# Minibinder substitutions against an HK97 family prohead protease

Target, an HK97 family phage prohead protease from Rhodanobacteraceae: MQNLSLKLAADPSAAGTFTGLASTPDLDRSRDVIPPSAWAATLDAWAARGGRIPLLYLHDQREPVGAITSARATAHGLEVEGAIAVNTPTGAIVYELAKLGSLSLSIGFVVPEGGAVRDPRTGVRTIHVVDLYEISLVPVADNPAAVVQSVKQFRECASIREFEAAAREALGLSARQAKTLAAVGWPALRRDGAEPRREDAPPSAAPTGPSNVEIRRALGLS

Starting binder: MRRRRRRRRISESEYREIKRKFLRKIEELLDRDDREPNDRELRRELLFAVRLYLIFVRAFEEQQ

The site was largely helical, with hydrophobic target residues such as Phe154, Leu171, Leu189 and Leu219 among charged and polar ones. The binder met it with two helices and adjoining loops. All structures and outcomes were computed, inferred from predicted interfaces rather than measured. Each variant was compared with the parent sequence, the best design up to that point.

## p.Asp31Asn/p.Ile55Phe/p.Ala59Arg

In the binder, Asp31 formed a salt bridge with target Arg216, Ile55 packed against target Ala188 and Leu189, and Ala59 met target Val184. The modelled interface deteriorated. The pose shifted, the bridge became a hydrogen bond and Phe55 lost Leu189; either loss could have contributed.

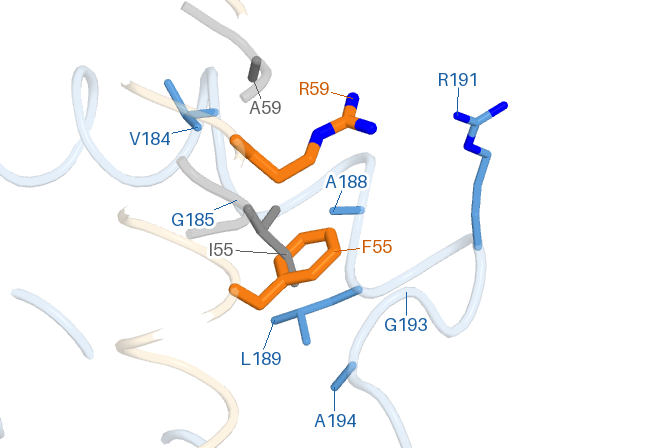
p.Ile55Phe/p.Ala59Arg near target Val184, Ala188 and Leu189, with old side chains gray, new ones orange and target residues blue. In every panel, a dashed line is a polar contact in that particular model; the text goes by what most predictions agree on, which may be fewer bonds.

## p.Ile26Ser/p.Asn38Ser

Binder Ile26 rested on target Leu219, while Asn38 contacted target Phe109 and hydrogen-bonded to the Ile107 backbone. This variant was predicted to bind worse. In a shifted pose, Ser26 only grazed Leu219 and Ser38 had no stable partner, suggesting serine was too small for these roles.

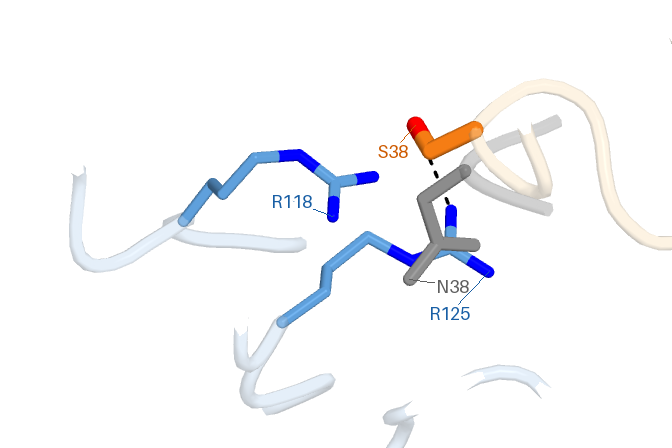
p.Asn38Ser near target Arg118 and Arg125, with the old binder overlaid on the new pose.

## p.Arg43Asn/p.Arg51Glu/p.Ile55Phe

Binder Arg43 hydrogen-bonded to target Pro210 and Asn212, Arg51 paired with target Asp192, and Ile55 covered target Ala188 and Leu189. The substitutions were predicted to destabilize the complex severely. No reliable pose emerged, so repulsion between Glu51 and Asp192 remained only a possibility.

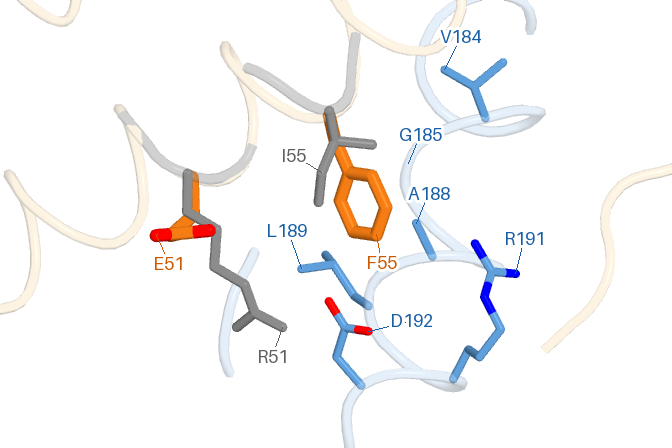
p.Arg51Glu/p.Ile55Phe overlaid on the parent's pose, near target Ala188, Leu189 and Asp192.

## p.Leu23Arg/p.Glu45Arg

Binder Leu23 lay against target Leu219 and Leu221; Glu45 contacted target Val151 and Lys152 and formed a salt bridge with Arg155. Predicted binding was greatly impaired. The pose moved, Arg23 hydrogen-bonded to the target backbone, and Arg45 merely brushed Val151. Reversing a charge beside two basic residues was a plausible cause.

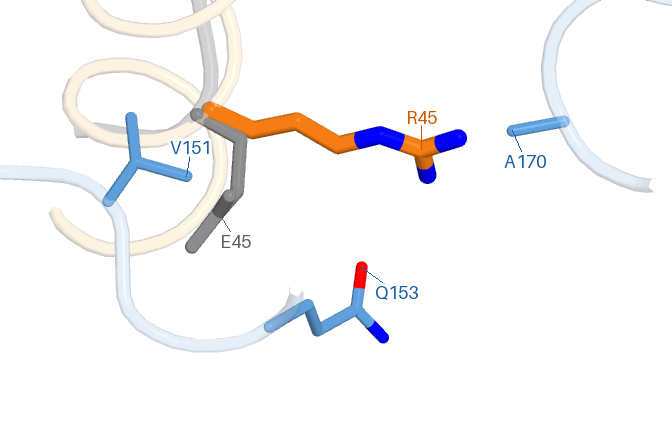
p.Glu45Arg near target Val151, Gln153 and Ala170, with the old binder overlaid.

## p.Glu14His/p.Glu27Tyr

Binder Glu14 paired with target Arg176 and hydrogen-bonded to Thr180, while Glu27 touched target Leu221. The modelled interface deteriorated sharply. In the altered pose, His14 kept the hydrogen bond but lacked the salt bridge, and Tyr27 found no lasting contact. Both losses may have mattered.

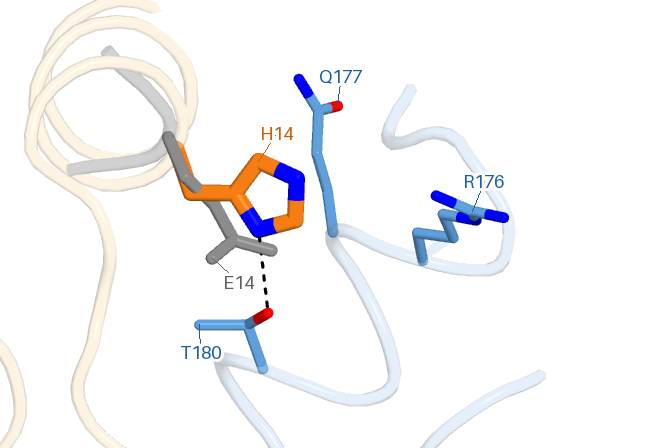
p.Glu14His near target Arg176, Gln177 and Thr180, with the old binder overlaid.

## p.Asn38Glu/p.Ile55Leu

Binder Asn38 engaged target Ile107 and Phe109, and Ile55 sat on target Ala188 and Leu189. Much worse binding was predicted. Glu38 made no consistent contact and Leu55 reached only Ala188, so neither replacement appeared to fit its predecessor's place.

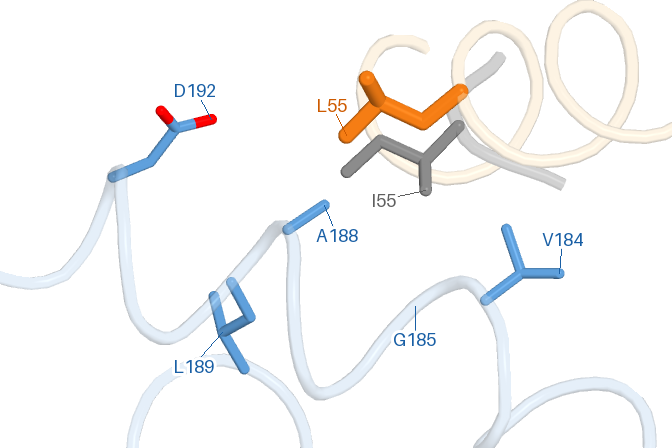
p.Ile55Leu near target Val184, Ala188 and Leu189.

## p.Lys21Arg/p.Arg40Glu

Binder Lys21 hydrogen-bonded to target Gly172 and Gln177. Binder Arg40 bonded to the target Ser30 backbone and paired with Asp32, despite lying near Arg125. The pair was predicted to destabilize the complex substantially. As the pose shifted, Arg21 moved to target Leu171 and Gly172, and Glu40 to target Pro207, perhaps repelled by Asp32.

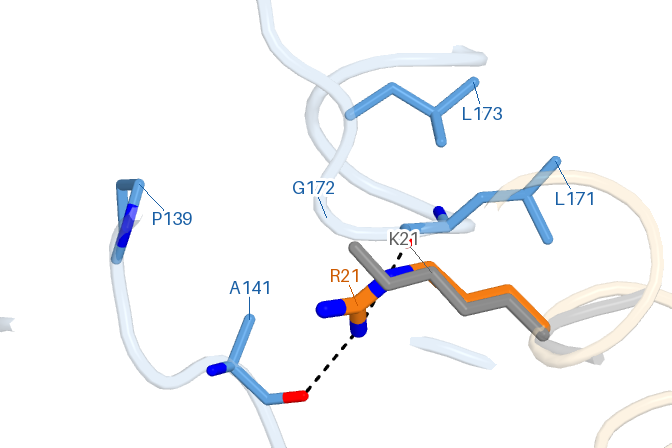
p.Lys21Arg near target Leu171, Gly172 and Leu173, with the old binder overlaid.

## p.Arg8Phe/p.Lys25Arg/p.Glu27Ser

Binder Arg8 hydrogen-bonded to target Thr180, Lys25 to the target Ala170 backbone, and Glu27 touched target Leu221. The variant was predicted to bind worse. Phe8 packed on Thr180 and Ala183, Arg25 kept only contact with target Leu171, and Ser27 scarcely reached Leu221. Lost hydrogen bonds, including binder Glu14's to Thr180, may have outweighed the added packing.

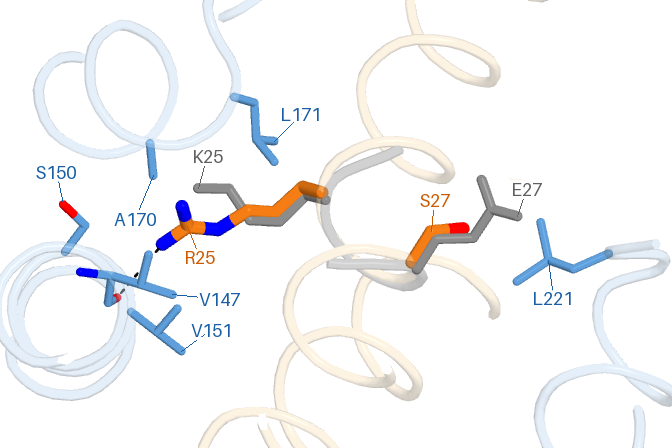
p.Lys25Arg/p.Glu27Ser near target Ala170, Leu171 and Leu221, with the old binder overlaid.

## p.Phe22Tyr/p.Lys25Trp/p.Asn38Phe

Binder Phe22 packed against target Leu171 and Leu181, while Lys25 and Asn38 bonded to the target backbone at Ala170 and Ile107. The modelled interface deteriorated markedly. Tyr22 kept both leucines, Trp25 reached target Val151 and Phe154, and Phe38 met target Val110. Aromatic bulk apparently did not compensate for the missing backbone bonds.

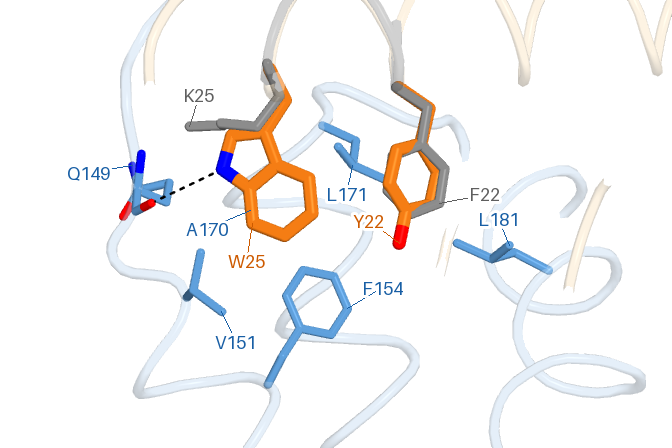
p.Phe22Tyr/p.Lys25Trp near target Val151, Phe154, Leu171 and Leu181, with the old binder overlaid.

## p.Leu30Gln/p.Arg40Asp/p.Phe48Leu

Binder Leu30 contacted target Asn212, Ile215 and Arg216; Arg40 paired with target Asp32; Phe48 covered target Phe154, Arg155 and Leu189. These substitutions were predicted to impair binding severely. The pose shifted and Gln30 kept its neighbours, but Leu48 lost Phe154 and Leu189. Asp40 moved to target Pro207, as Glu40 had, again suggesting charge repulsion.

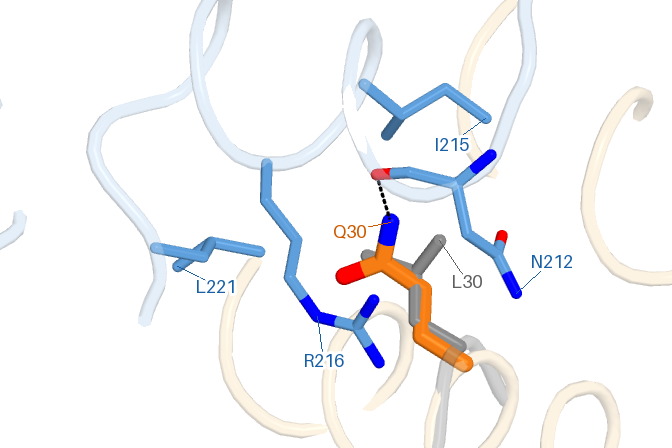
p.Leu30Gln near target Asn212, Ile215 and Arg216, with the old binder overlaid.

## p.Asp33Ser/p.Tyr53Val

Binder Asp33 hydrogen-bonded to target Asn212, and Tyr53 leaned on target Leu219. The modelled interface improved, and this variant became the parent sequence. Ser33 preserved the bond, while Val53 only grazed Leu219. Binder Val50 gained target Ile215, and binder Glu36 paired with target Arg29. Removing the bulky ring may have let the helix settle, though neither substitution was tested alone.

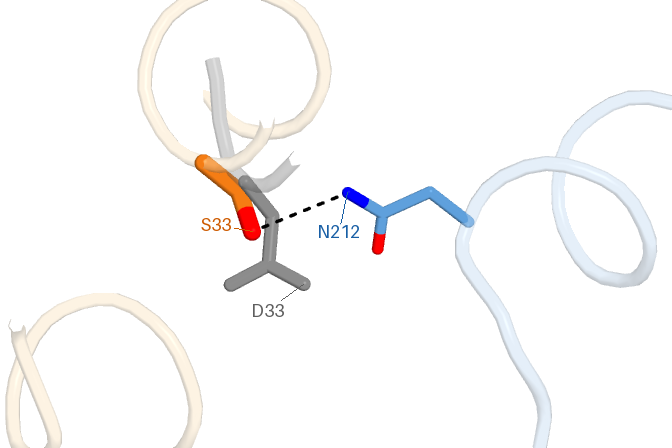
p.Asp33Ser beside target Asn212.

## p.Arg24Lys/p.Lys25Arg

Binder Arg24 had no stable partner; Lys25 touched target Leu171 and now bonded to the Gln149 backbone. Predicted binding worsened. Lys24 remained unengaged, Arg25 switched its bond to target Ala170, and binder Glu14 lost packing on target Thr180. These small changes offered no clear explanation.

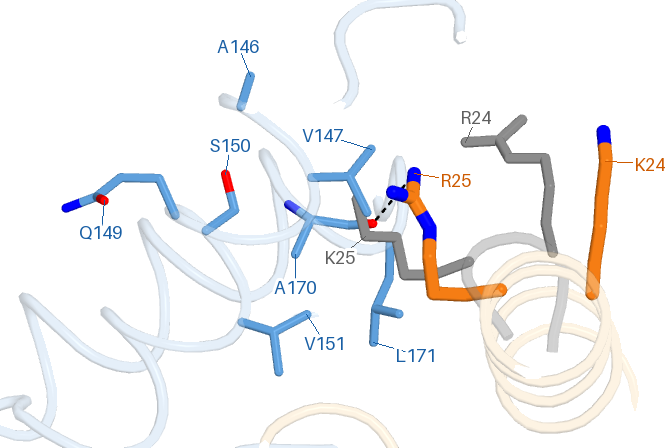
p.Arg24Lys/p.Lys25Arg near target Gln149, Ala170 and Leu171.

## p.Ile10Leu/p.Leu47Arg

Binder Ile10 packed against target Thr180, and Leu47 against target Pro210. The complex was predicted to be strongly destabilized. Leu10 kept its contact, but Arg47 hydrogen-bonded to target Thr208 in a shifted pose, suggesting that polar bonds replaced the proline packing poorly.

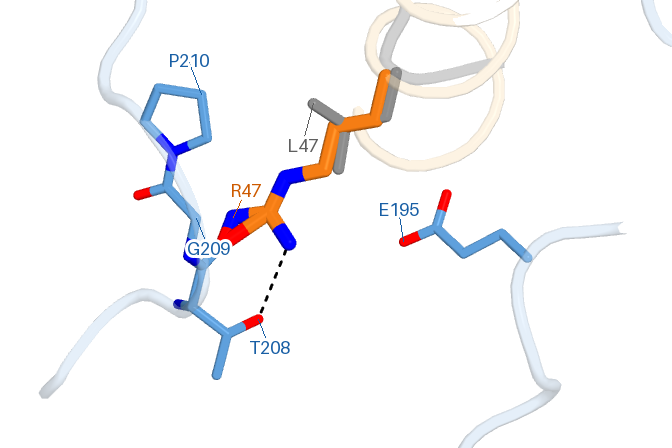
p.Leu47Arg near target Thr208, Gly209 and Pro210, with the old binder overlaid.

## p.Arg32Glu/p.Arg43Phe

Binder Arg32 lay near the like-charged target Arg29, and Arg43 bonded to the target backbone at Thr208 and Pro210. Predicted binding was essentially unchanged, and the parent sequence stayed. Glu32 packed on target Pro144, while Phe43 made only glancing contacts. Relief of repulsion may have offset the lost bonds.

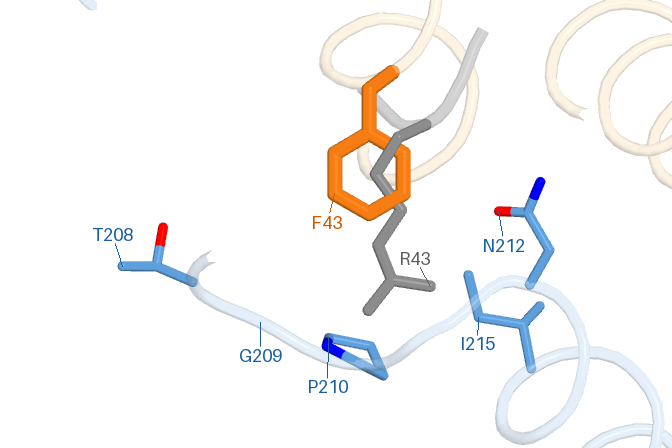
p.Arg43Phe near target Thr208, Pro210, Asn212 and Ile215.

## p.Lys25Arg/p.Glu28Gln/p.Ala49Leu

Binder Lys25 contacted target Gln149 and Leu171, whereas Glu28 and Ala49 had no consistent partners. The variant was predicted to bind better and became the parent sequence. In a shifted pose, Leu49 packed against target Val151, Phe154 and Leu171. Binder Arg25 and Arg24 both paired with target Asp142, which Gln28 lightly touched.

Arg25 had appeared in two poorer variants, so any benefit probably depended on its company. Leu49 may have filled a hydrophobic gap, while neutralizing Glu28 may have eased the approach to Asp142.

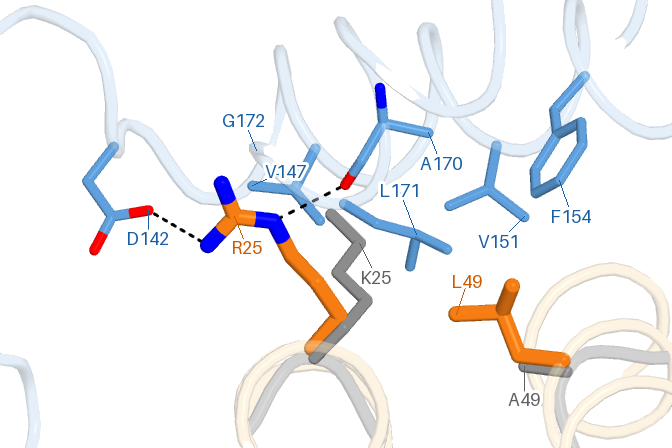
p.Lys25Arg/p.Ala49Leu near target Asp142, Val151, Phe154 and Leu171, with the old binder overlaid.

## p.Leu23Ile/p.Leu30Met/p.Asp39Glu

Binder Leu23 touched target Leu219 and Leu221; Leu30 met target Asn212, Ile215 and Arg216; Asp39 paired with target Arg125. The modelled interface held about level, and the parent sequence was kept. Ile23 and Met30 retained their packing, consistent with tolerance for similar hydrophobic residues, although Glu39 lost the salt bridge.

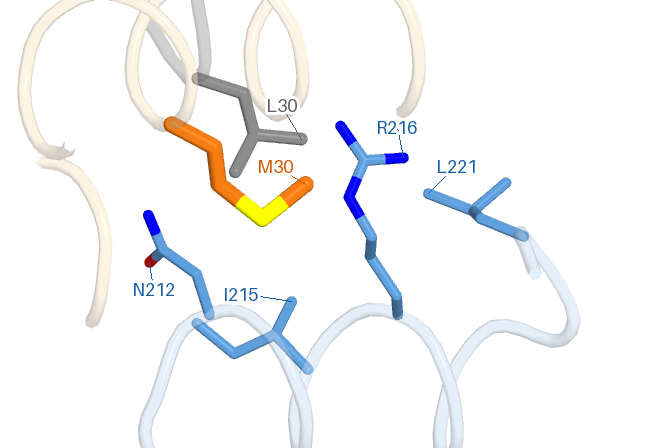
p.Leu30Met near target Asn212, Ile215 and Arg216.

## p.Arg8Tyr/p.Arg44Glu

Binder Arg8 rested on target Ala183, and Arg44 on the like-charged target Arg155. The substitutions were predicted to impair binding. Tyr8 kept its contact and Glu44 formed a salt bridge with Arg155. However, binder Arg24 and Glu36 lost their bridges to target Asp142 and Arg125, possibly cancelling that gain.

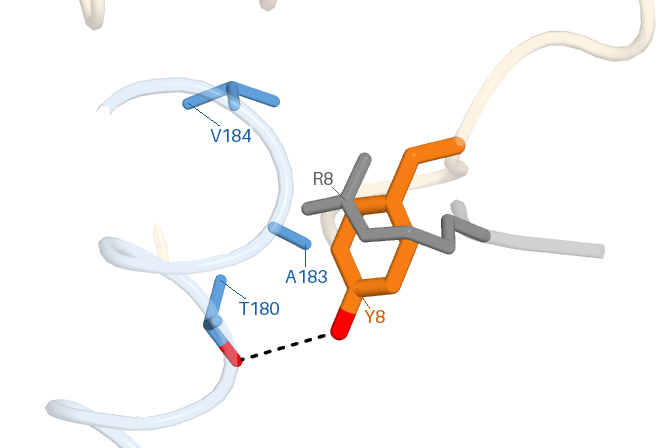
p.Arg8Tyr near target Thr180, Ala183 and Val184, with the old binder overlaid.

## Final design and target preferences

The best design carried p.Lys25Arg/p.Glu28Gln/p.Asp33Ser/p.Ala49Leu/p.Tyr53Val. It was predicted to bind better than the starting binder, with a confidently modelled interface.

Final binder: MRRRRRRRRISESEYREIKRKFLRRIEQLLDRSDREPNDRELRRELLFLVRLVLIFVRAFEEQQ

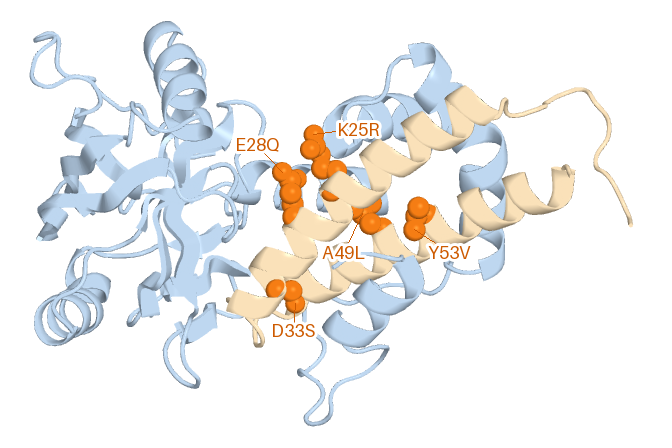
The final complex, with the target pale blue, the binder pale orange and substituted side chains as orange spheres.

The predictions favored a hydrophobic core, with binder Phe22, Phe48, Leu49 and Leu52 covering the target surface formed by Val151, Phe154, Leu171, Leu181 and Leu189. They favored aliphatic residues at binder positions 23, 26, 30 and 53 against the target's Ile215, Leu219 and Leu221 region, plus Leu47 on target Pro210 and Ile55 on target Ala188.

Around this core, the preferred design placed arginines at binder positions 24 and 25 beside target Asp142, acids at 31 and 34 beside target Arg216, and Glu45 beside target Arg155. Binder Glu14, Lys21 and Ser33 supplied hydrogen bonds to target Thr180, Gln177 and Asn212.

The predictions disfavored variants with acids at binder position 40, arginine at 45 or 47, aromatics at 8, or replacements for Asn38 or Ile55. Because substitutions always came in groups, these preferences applied to combinations and did not establish any single residue's effect.